# Side-chain swaps in a minibinder against a bacterial plasmid stabilization system protein

The target is a bacterial plasmid stabilization system protein.

Target sequence: MLEIKEVIVSQFAEDDLNEIVGYYLSLSQNYVENIISEFEINVMSLQQYPKRGRVIPELERQGISQYRELIQGYYRIVYEISEDTVIVHTIIDGRRNFEDIIISKLSRYYGNKI

Starting binder sequence: QEERADASNLFGIRILFLKHLIRQGASEEEIEALMREYGNDPAKLSPFFDIREEDGELVLIPRPQ

Backbone model:
Amino acid sequence: MLEIKEVIVSQFAEDDLNEIVGYYLSLSQNYVENIISEFEINVMSLQQYPKRGRVIPELERQGISQYRELIQGYYRIVYEISEDTVIVHTIIDGRRNFEDIIISKLSRYYGNKI
Amino acid sequence: QEERADASNLFGIRILFLKHLIRQGASEEEIEALMREYGNDPAKLSPFFDIREEDGELVLIPRPQ
């Protein structure tokens, strides 16, 4: 059993959540609160179940296997396991050009050649 | 030893503060600005909230006005 000591949510993922909140805020406050609560539950579950998310298929096809995902509605929560730490990198709307978006985000911010 | 747990606690505090702002009727712009200013530093929230720990999890209790 992998023992995760902490779950870190990156500033990019925090910014992504705030954008999602801002989009729905004018539509329904209760819906927004449910999105936030579901996100918290999913992210915190990674401390006990770090491998519950599958390796991201679009990246695995390109030889990149360190990133995993959780699905929340149409959103894909992108994370990585680094020894005893889980790092949540970003939240992306999976209905759009996900492969282009995730490669761009991870390459630009972290300097990776994905 | 306990310094690593602070990052997980910060996430929990950020979520609680975000929910508070929504419940207070903050606009999208206000949420963006306030989360940027206060969301990364629990010490900045302390004047407005009593931050407690219950079973290893933090809770925010608004202070009386």

All structures and effects on binding here are computed, not measured.

## The binder's first helix

Lys19→Gly in the binder is predicted to be harmful. In the parent sequence, this lysine lies against target Ile36 and Ser37, hydrogen-bonds to Ser37 and forms a salt bridge with target Glu40. The mutant cannot be placed reliably on the target. Glycine has no side chain to make these contacts and also tends to loosen helices, so either effect could contribute. Lys19 stays.

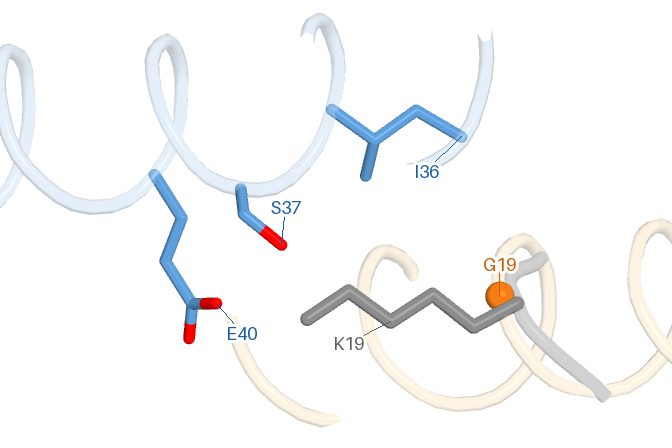
Lys19→Gly laid onto the parent pose, with the old side chain in gray, the new residue in orange and target Ile36, Ser37 and Glu40 in blue. Throughout, dashed lines are the polar contacts of just the one model drawn; the text goes by what most predictions agree on, which may be fewer bonds.

The Ile22→Tyr mutant is expected to be a weaker binder. Binder Ile22, one helical turn further along, rests against target Leu25 and Gln29. With tyrosine there, no dependable binding arrangement emerges. The long aromatic side chain may be too bulky for a spot that holds a compact aliphatic one, and the swap is dropped.

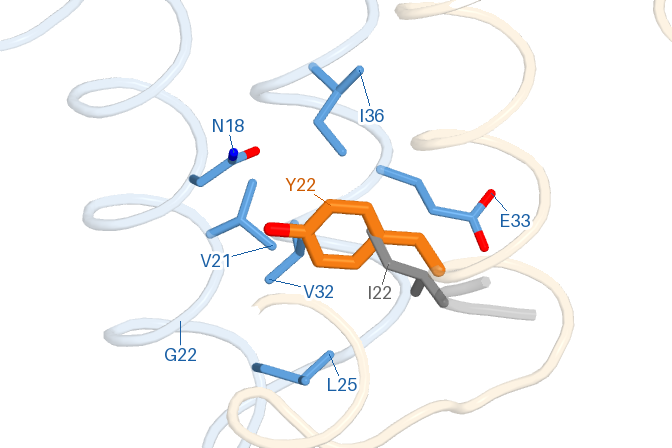
Ile22→Tyr laid onto the parent pose, among target residues including Val21, Leu25, Val32 and Ile36.

Phe11→Met is predicted to be harmful. The binder's phenylalanine sits in a largely hydrophobic patch made of target Val9, Phe39, Glu40, Val43 and Met44, while the mutant's placement is uncertain. Methionine is also hydrophobic, which suggests that the patch needs the breadth and rigidity of a ring as well. The parent sequence keeps Phe11.

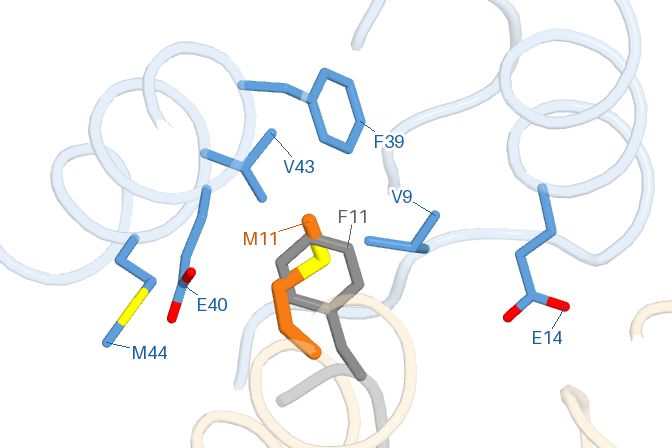
Phe11→Met with target Val9, Glu14, Phe39, Glu40, Val43 and Met44.

## The binder's N-terminal strand

The prediction for Arg4→His is that it is harmless, with no real gain either. Binder Arg4 only grazes target Glu6. Histidine makes no lasting contact with the target, while binder Ala7 comes to rest against that glutamate. The arginine apparently offers little to lose, and the swap is not carried forward.

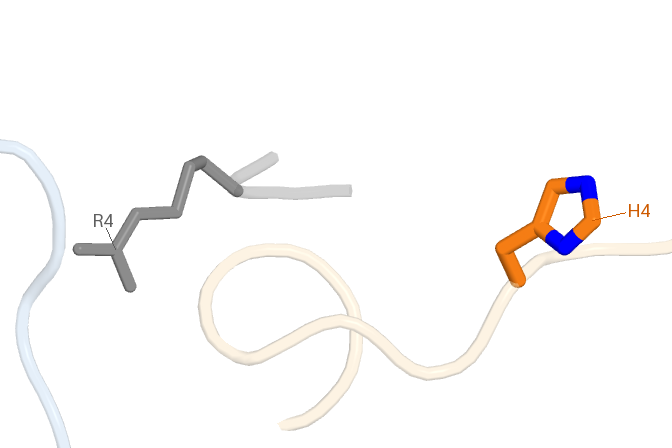
Arg4→His, with the parent binder laid onto the mutant's pose and no target residue near enough to draw.

With Arg4→Lys, the binder is expected to be about as strong as the parent sequence. Lysine preserves the positive charge and lies more fully against target Glu6 than arginine does. That the closer contact brings no advantage suggests this edge of the interface matters little. Arg4 remains.

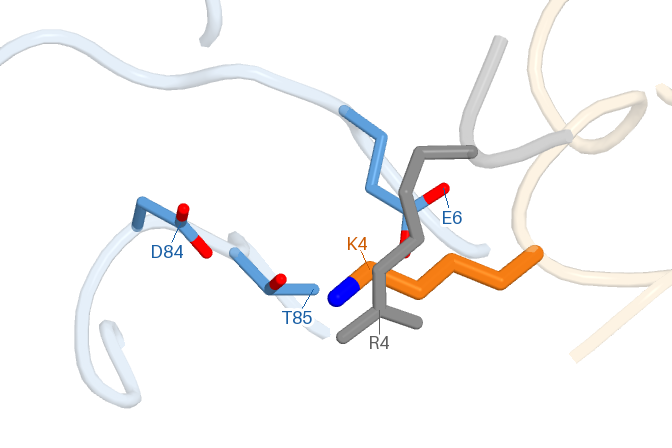
Arg4→Lys beside target Glu6, Asp84 and Thr85.

## Helix-to-helix contacts

The double mutant Leu18→Gln + Glu28→Asp is expected to be a weaker binder. Leu18, on the binder's first helix, touches target Ile36, and Glu28, on its second helix, lies over target Gly22. The mutant has no trustworthy bound structure. Glutamine brings a polar amide to a hydrophobic contact, and aspartate shortens the reach of the acidic side chain. Either could be responsible, and neither is kept.

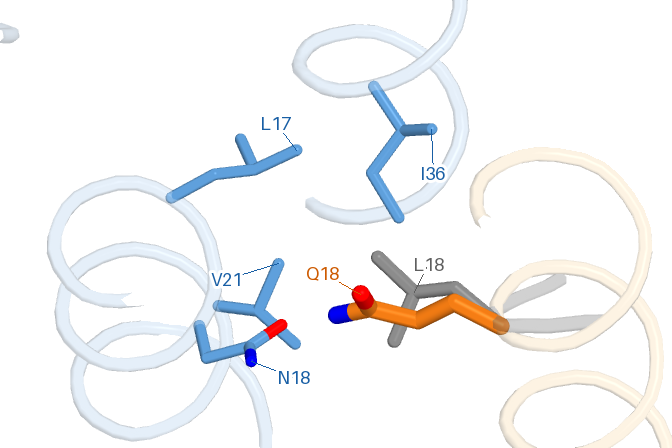
Leu18→Gln laid onto the parent pose, with target Leu17, Asn18, Val21 and Ile36.

Ile22→Lys is predicted to be harmful. Where the binder's isoleucine meets target Leu25 and Gln29, the lysine mutant yields no reliable contacts to compare. A charged group is probably costly beside the target's leucine. Taken with the tyrosine result, this points to a preference for a compact, nonpolar side chain, and the parent sequence is unchanged.

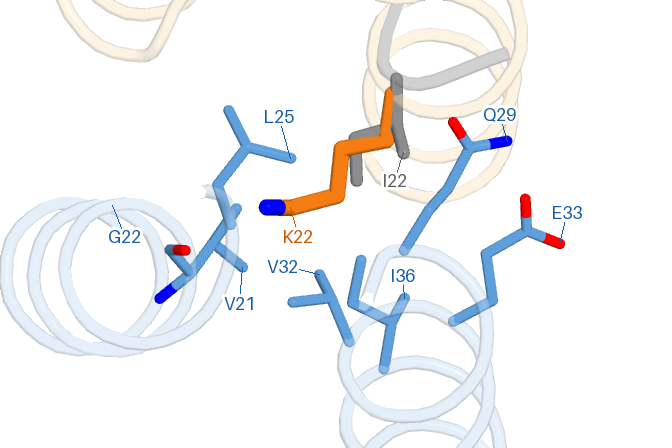
Ile22→Lys laid onto the parent pose, near target residues including Val21, Leu25, Gln29 and Val32.

## The binder's strand and loops

Together, Arg4→Pro + Ser8→Gln are predicted to be harmless, leaving binding about where it was. Proline gives up the binder's faint touch on target Glu6. In the loop that follows, binder Ser8 hydrogen-bonds to the backbone of target Val7, whereas the longer glutamine bonds to target Gln47. This may be an even trade of polar contacts, though the two swaps cannot be weighed separately. The pair is not adopted.

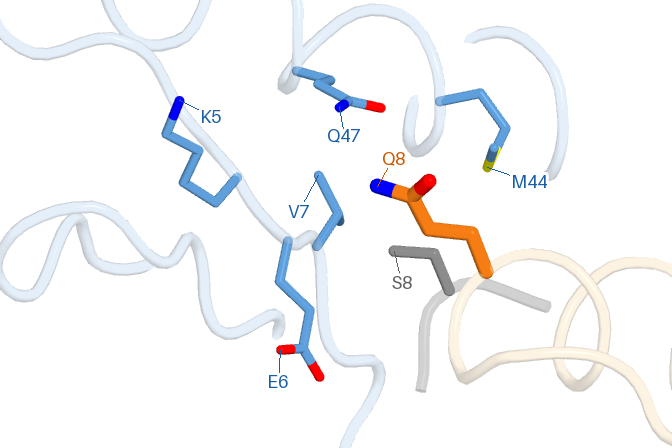
Ser8→Gln with target Lys5, Glu6, Val7, Met44 and Gln47.

No appreciable change in binding is expected from Arg4→Ile. Like histidine, isoleucine finds no steady partner on the target, and binder Ala7 again settles against target Glu6. Binder position 4 thus seems indifferent to charge and shape, as befits a residue on the rim. The parent sequence retains its arginine.

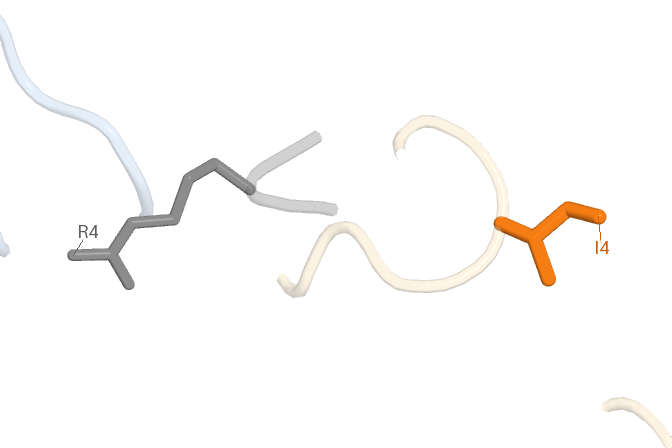
Arg4→Ile, with the parent binder laid onto the mutant's pose and no target residue within drawing range.

The Ala26→Met mutant is expected to be a much stronger binder. Position 26 lies in the loop between the binder's first and second helices, and alanine and methionine alike only brush target Leu25. Elsewhere, binder Phe11 gains contact with target Glu14 and Leu17 and loses it with Phe39. The larger side chain might alter how the binder's helices sit, but the contacts do not explain an effect this large. This mutant becomes the parent sequence.

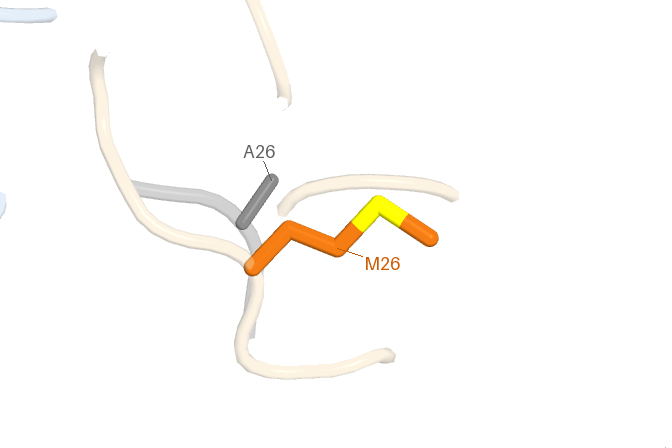
Ala26→Met in the binder, with no target residue close enough to be shown.

## Around target Leu25 and Ile36

Lys19→Tyr + Ile31→Thr is predicted to be very harmful. In the current parent sequence, Lys19 lies along target Ile36 and Ser37 and hydrogen-bonds to the serine, while Ile31, on the binder's second helix, leans on target Leu25. No convincing complex forms with the mutant. A rigid ring may be a poor substitute for the flexible lysine, and threonine offers the target's leucine less hydrophobic surface. The blame cannot be divided, and both swaps are discarded.

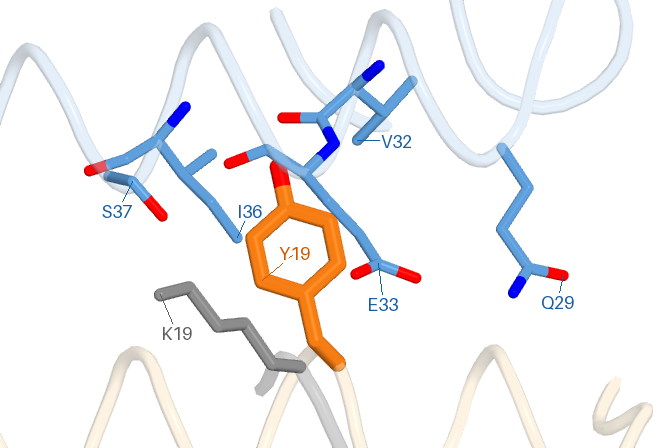
Lys19→Tyr laid onto the parent pose, with target Gln29, Val32, Glu33, Ile36 and Ser37.

The pair Leu16→Ile + Ile22→Val is predicted to be helpful. Both lie on the binder's first helix, where position 16 has no persistent target contact before or after. Binder Ile22 touches target Val21, Leu25 and Gln29, and the smaller valine touches Leu25 and Val32. Binder Phe11 also returns to target Phe39 and leaves Glu14 and Leu17. Valine fits the idea that position 22 suits a compact hydrophobic residue, but an indirect effect of Ile16 cannot be excluded. Both swaps enter the parent sequence.

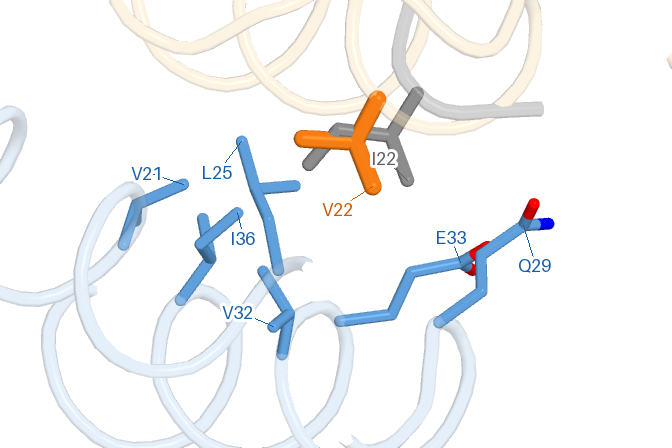
Ile22→Val among target Val21, Leu25, Gln29, Val32, Glu33 and Ile36.

## The groove between the target's helices and its borders

Ile15→Trp is expected to give a stronger binder. Isoleucine, in the middle of the binder's first helix, reaches only target Ile36 and Glu40. Tryptophan spreads across target Val9, Glu14, Leu17, Phe39, Glu40 and Val43 and hydrogen-bonds to Glu14. The likely reason for the gain is that the broad indole fills hydrophobic space that isoleucine leaves open, while its ring NH can pair with an acidic neighbor.

Nearby binder residues adjust as well. Asn9 now meets target Met44, Phe11 exchanges target Phe39 and Glu40 for Val7, and Lys19 shifts its packing from target Ser37 to Glu33. Trp15 is carried forward.

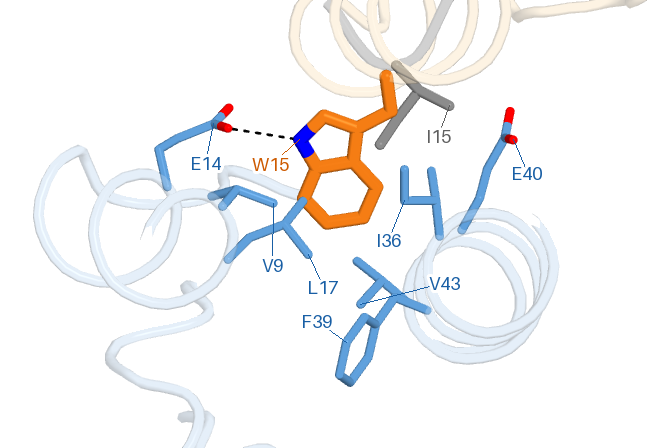
Ile15→Trp with target Val9, Glu14, Leu17, Ile36, Phe39, Glu40 and Val43.

For Ile16→Leu + Lys19→Val, the expectation is a much weaker binder. Binder Ile16 only skims target Glu40, but Lys19 lies against target Glu33 and Ile36, hydrogen-bonds to Ser37 and pairs its charge with Glu40. The mutant lacks a well-defined position on the target. Valine can make neither polar interaction, and the earlier glycine result makes loss of the lysine the likelier cause, although this pair does not isolate it. The parent sequence stands.

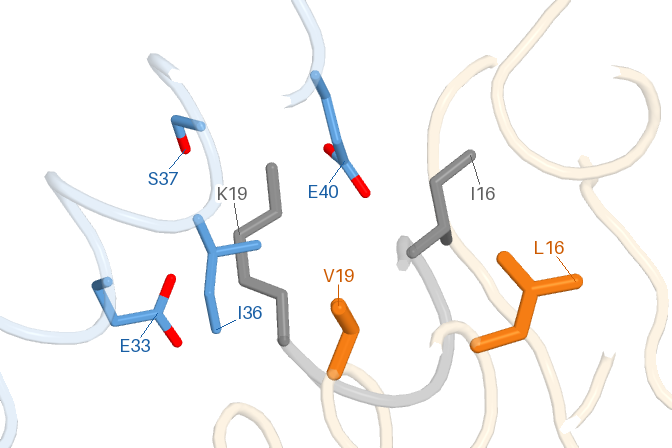
Ile16→Leu + Lys19→Val with target Glu33, Ile36, Ser37 and Glu40.

Combining Asn9→Ser + Ile31→Thr is predicted to be very harmful. The binder's loop residue Asn9 rests on target Met44, and its Ile31 covers target Leu25 at the opposite end of the interface. Both replacements are smaller, and the mutant cannot be positioned with confidence. Threonine at position 31 appears in two strongly disfavored mutants, which casts suspicion on it, but neither tests it alone. Asn9 and Ile31 stay.

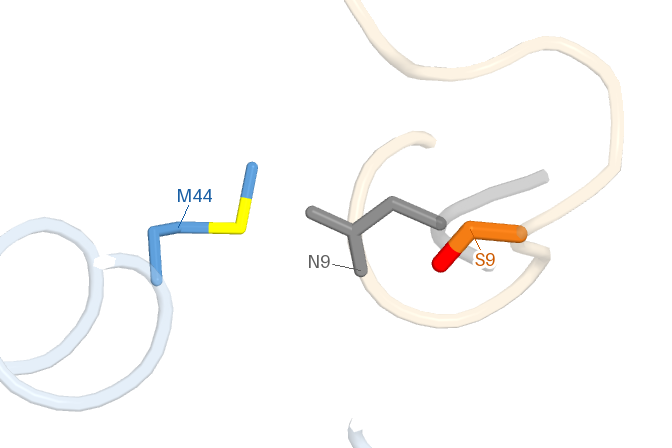
Asn9→Ser next to target Met44.

The Arg14→Leu mutant is expected to be a far weaker binder. Arg14, on the binder's first helix, forms a salt bridge with target Glu14, the same residue that accepts the hydrogen bond from binder Trp15. With leucine, the bound arrangement is unresolved. A shorter, uncharged side chain presumably leaves the target's carboxylate without its countercharge, and the swap is set aside.

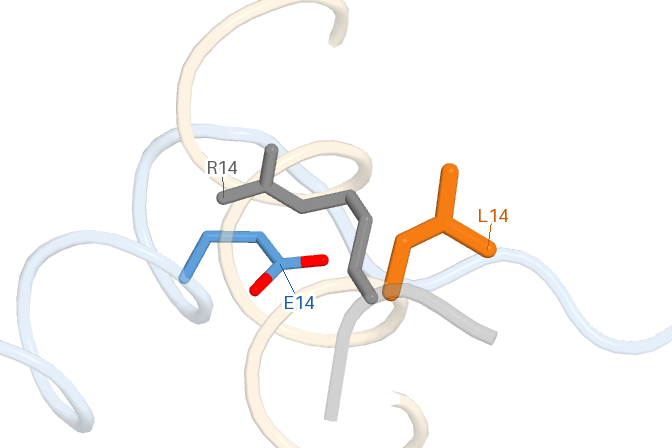
Arg14→Leu laid onto the parent pose, opposite target Glu14.

Leu18→Ser is predicted to be very harmful. Binder Leu18 makes a hydrophobic contact with target Ile36, and no reliable complex is found once it becomes serine. A small hydroxyl side chain probably cannot cover that surface. The earlier mutant containing Gln18 is consistent with a need for nonpolar bulk here, though it carries a second swap. Leu18 is retained.

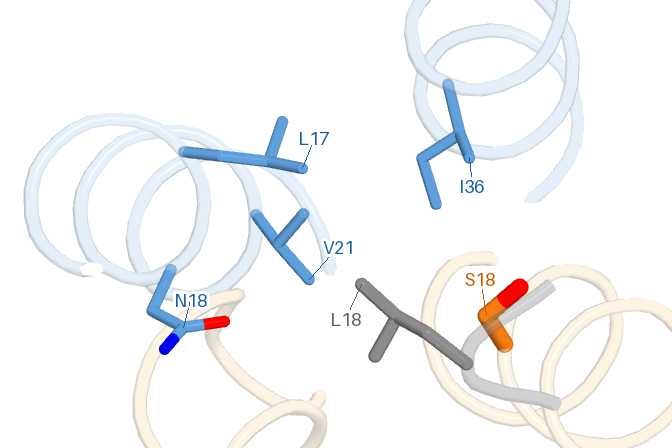
Leu18→Ser laid onto the parent pose, with target Leu17, Asn18, Val21 and Ile36.

## The whole interface

The best design of the series carries Ile15→Trp + Leu16→Ile + Ile22→Val + Ala26→Met. It is expected to be a much stronger binder than the starting sequence, and its interface is predicted with confidence.

Final binder sequence: QEERADASNLFGIRWIFLKHLVRQGMSEEEIEALMREYGNDPAKLSPFFDIREEDGELVLIPRPQ

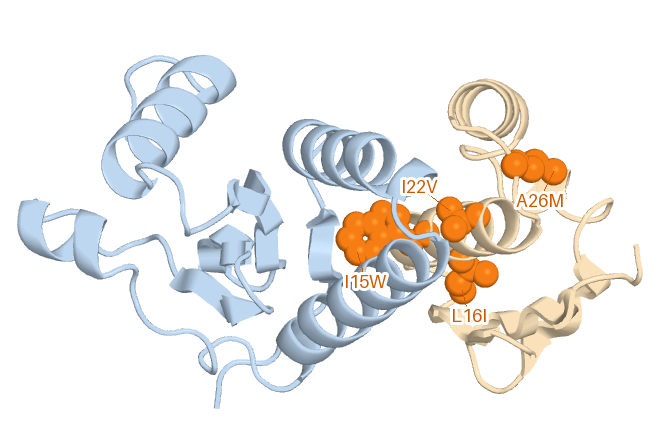
The final complex, with the target in pale blue, the binder in pale orange and the side chains that differ from the start as orange spheres.

The predictions favor a binder that lays the hydrophobic face of one helix along the target's helices. At one end, that face needs aromatic residues: binder Phe11 against target Val7, Val9, Val43 and Met44, and binder Trp15 reaching target Leu17 and Phe39 while hydrogen-bonding to Glu14. Further along, aliphatic residues are favored, with binder Leu18 on target Ile36, a compact side chain such as valine at binder position 22 against target Leu25 and Val32, and probably binder Ile31 on that same leucine.

Beside this face, the predictions favor long, positively charged side chains that meet the target's glutamates. Binder Arg14 pairs with target Glu14, and binder Lys19 with target Glu40. Binder Arg23 likewise pairs with target Glu33, though no mutant tests it. Methionine is strongly preferred to alanine at binder position 26, for reasons the contacts leave open, while position 4 accepts varied residues.

The changes to avoid in the binder, according to the predictions, are removing the charge at position 14 or 19, giving up the ring at 11, making 18 polar, and placing a bulky or charged residue at 22. Threonine at 31 also calls for caution, although that evidence comes only from paired swaps.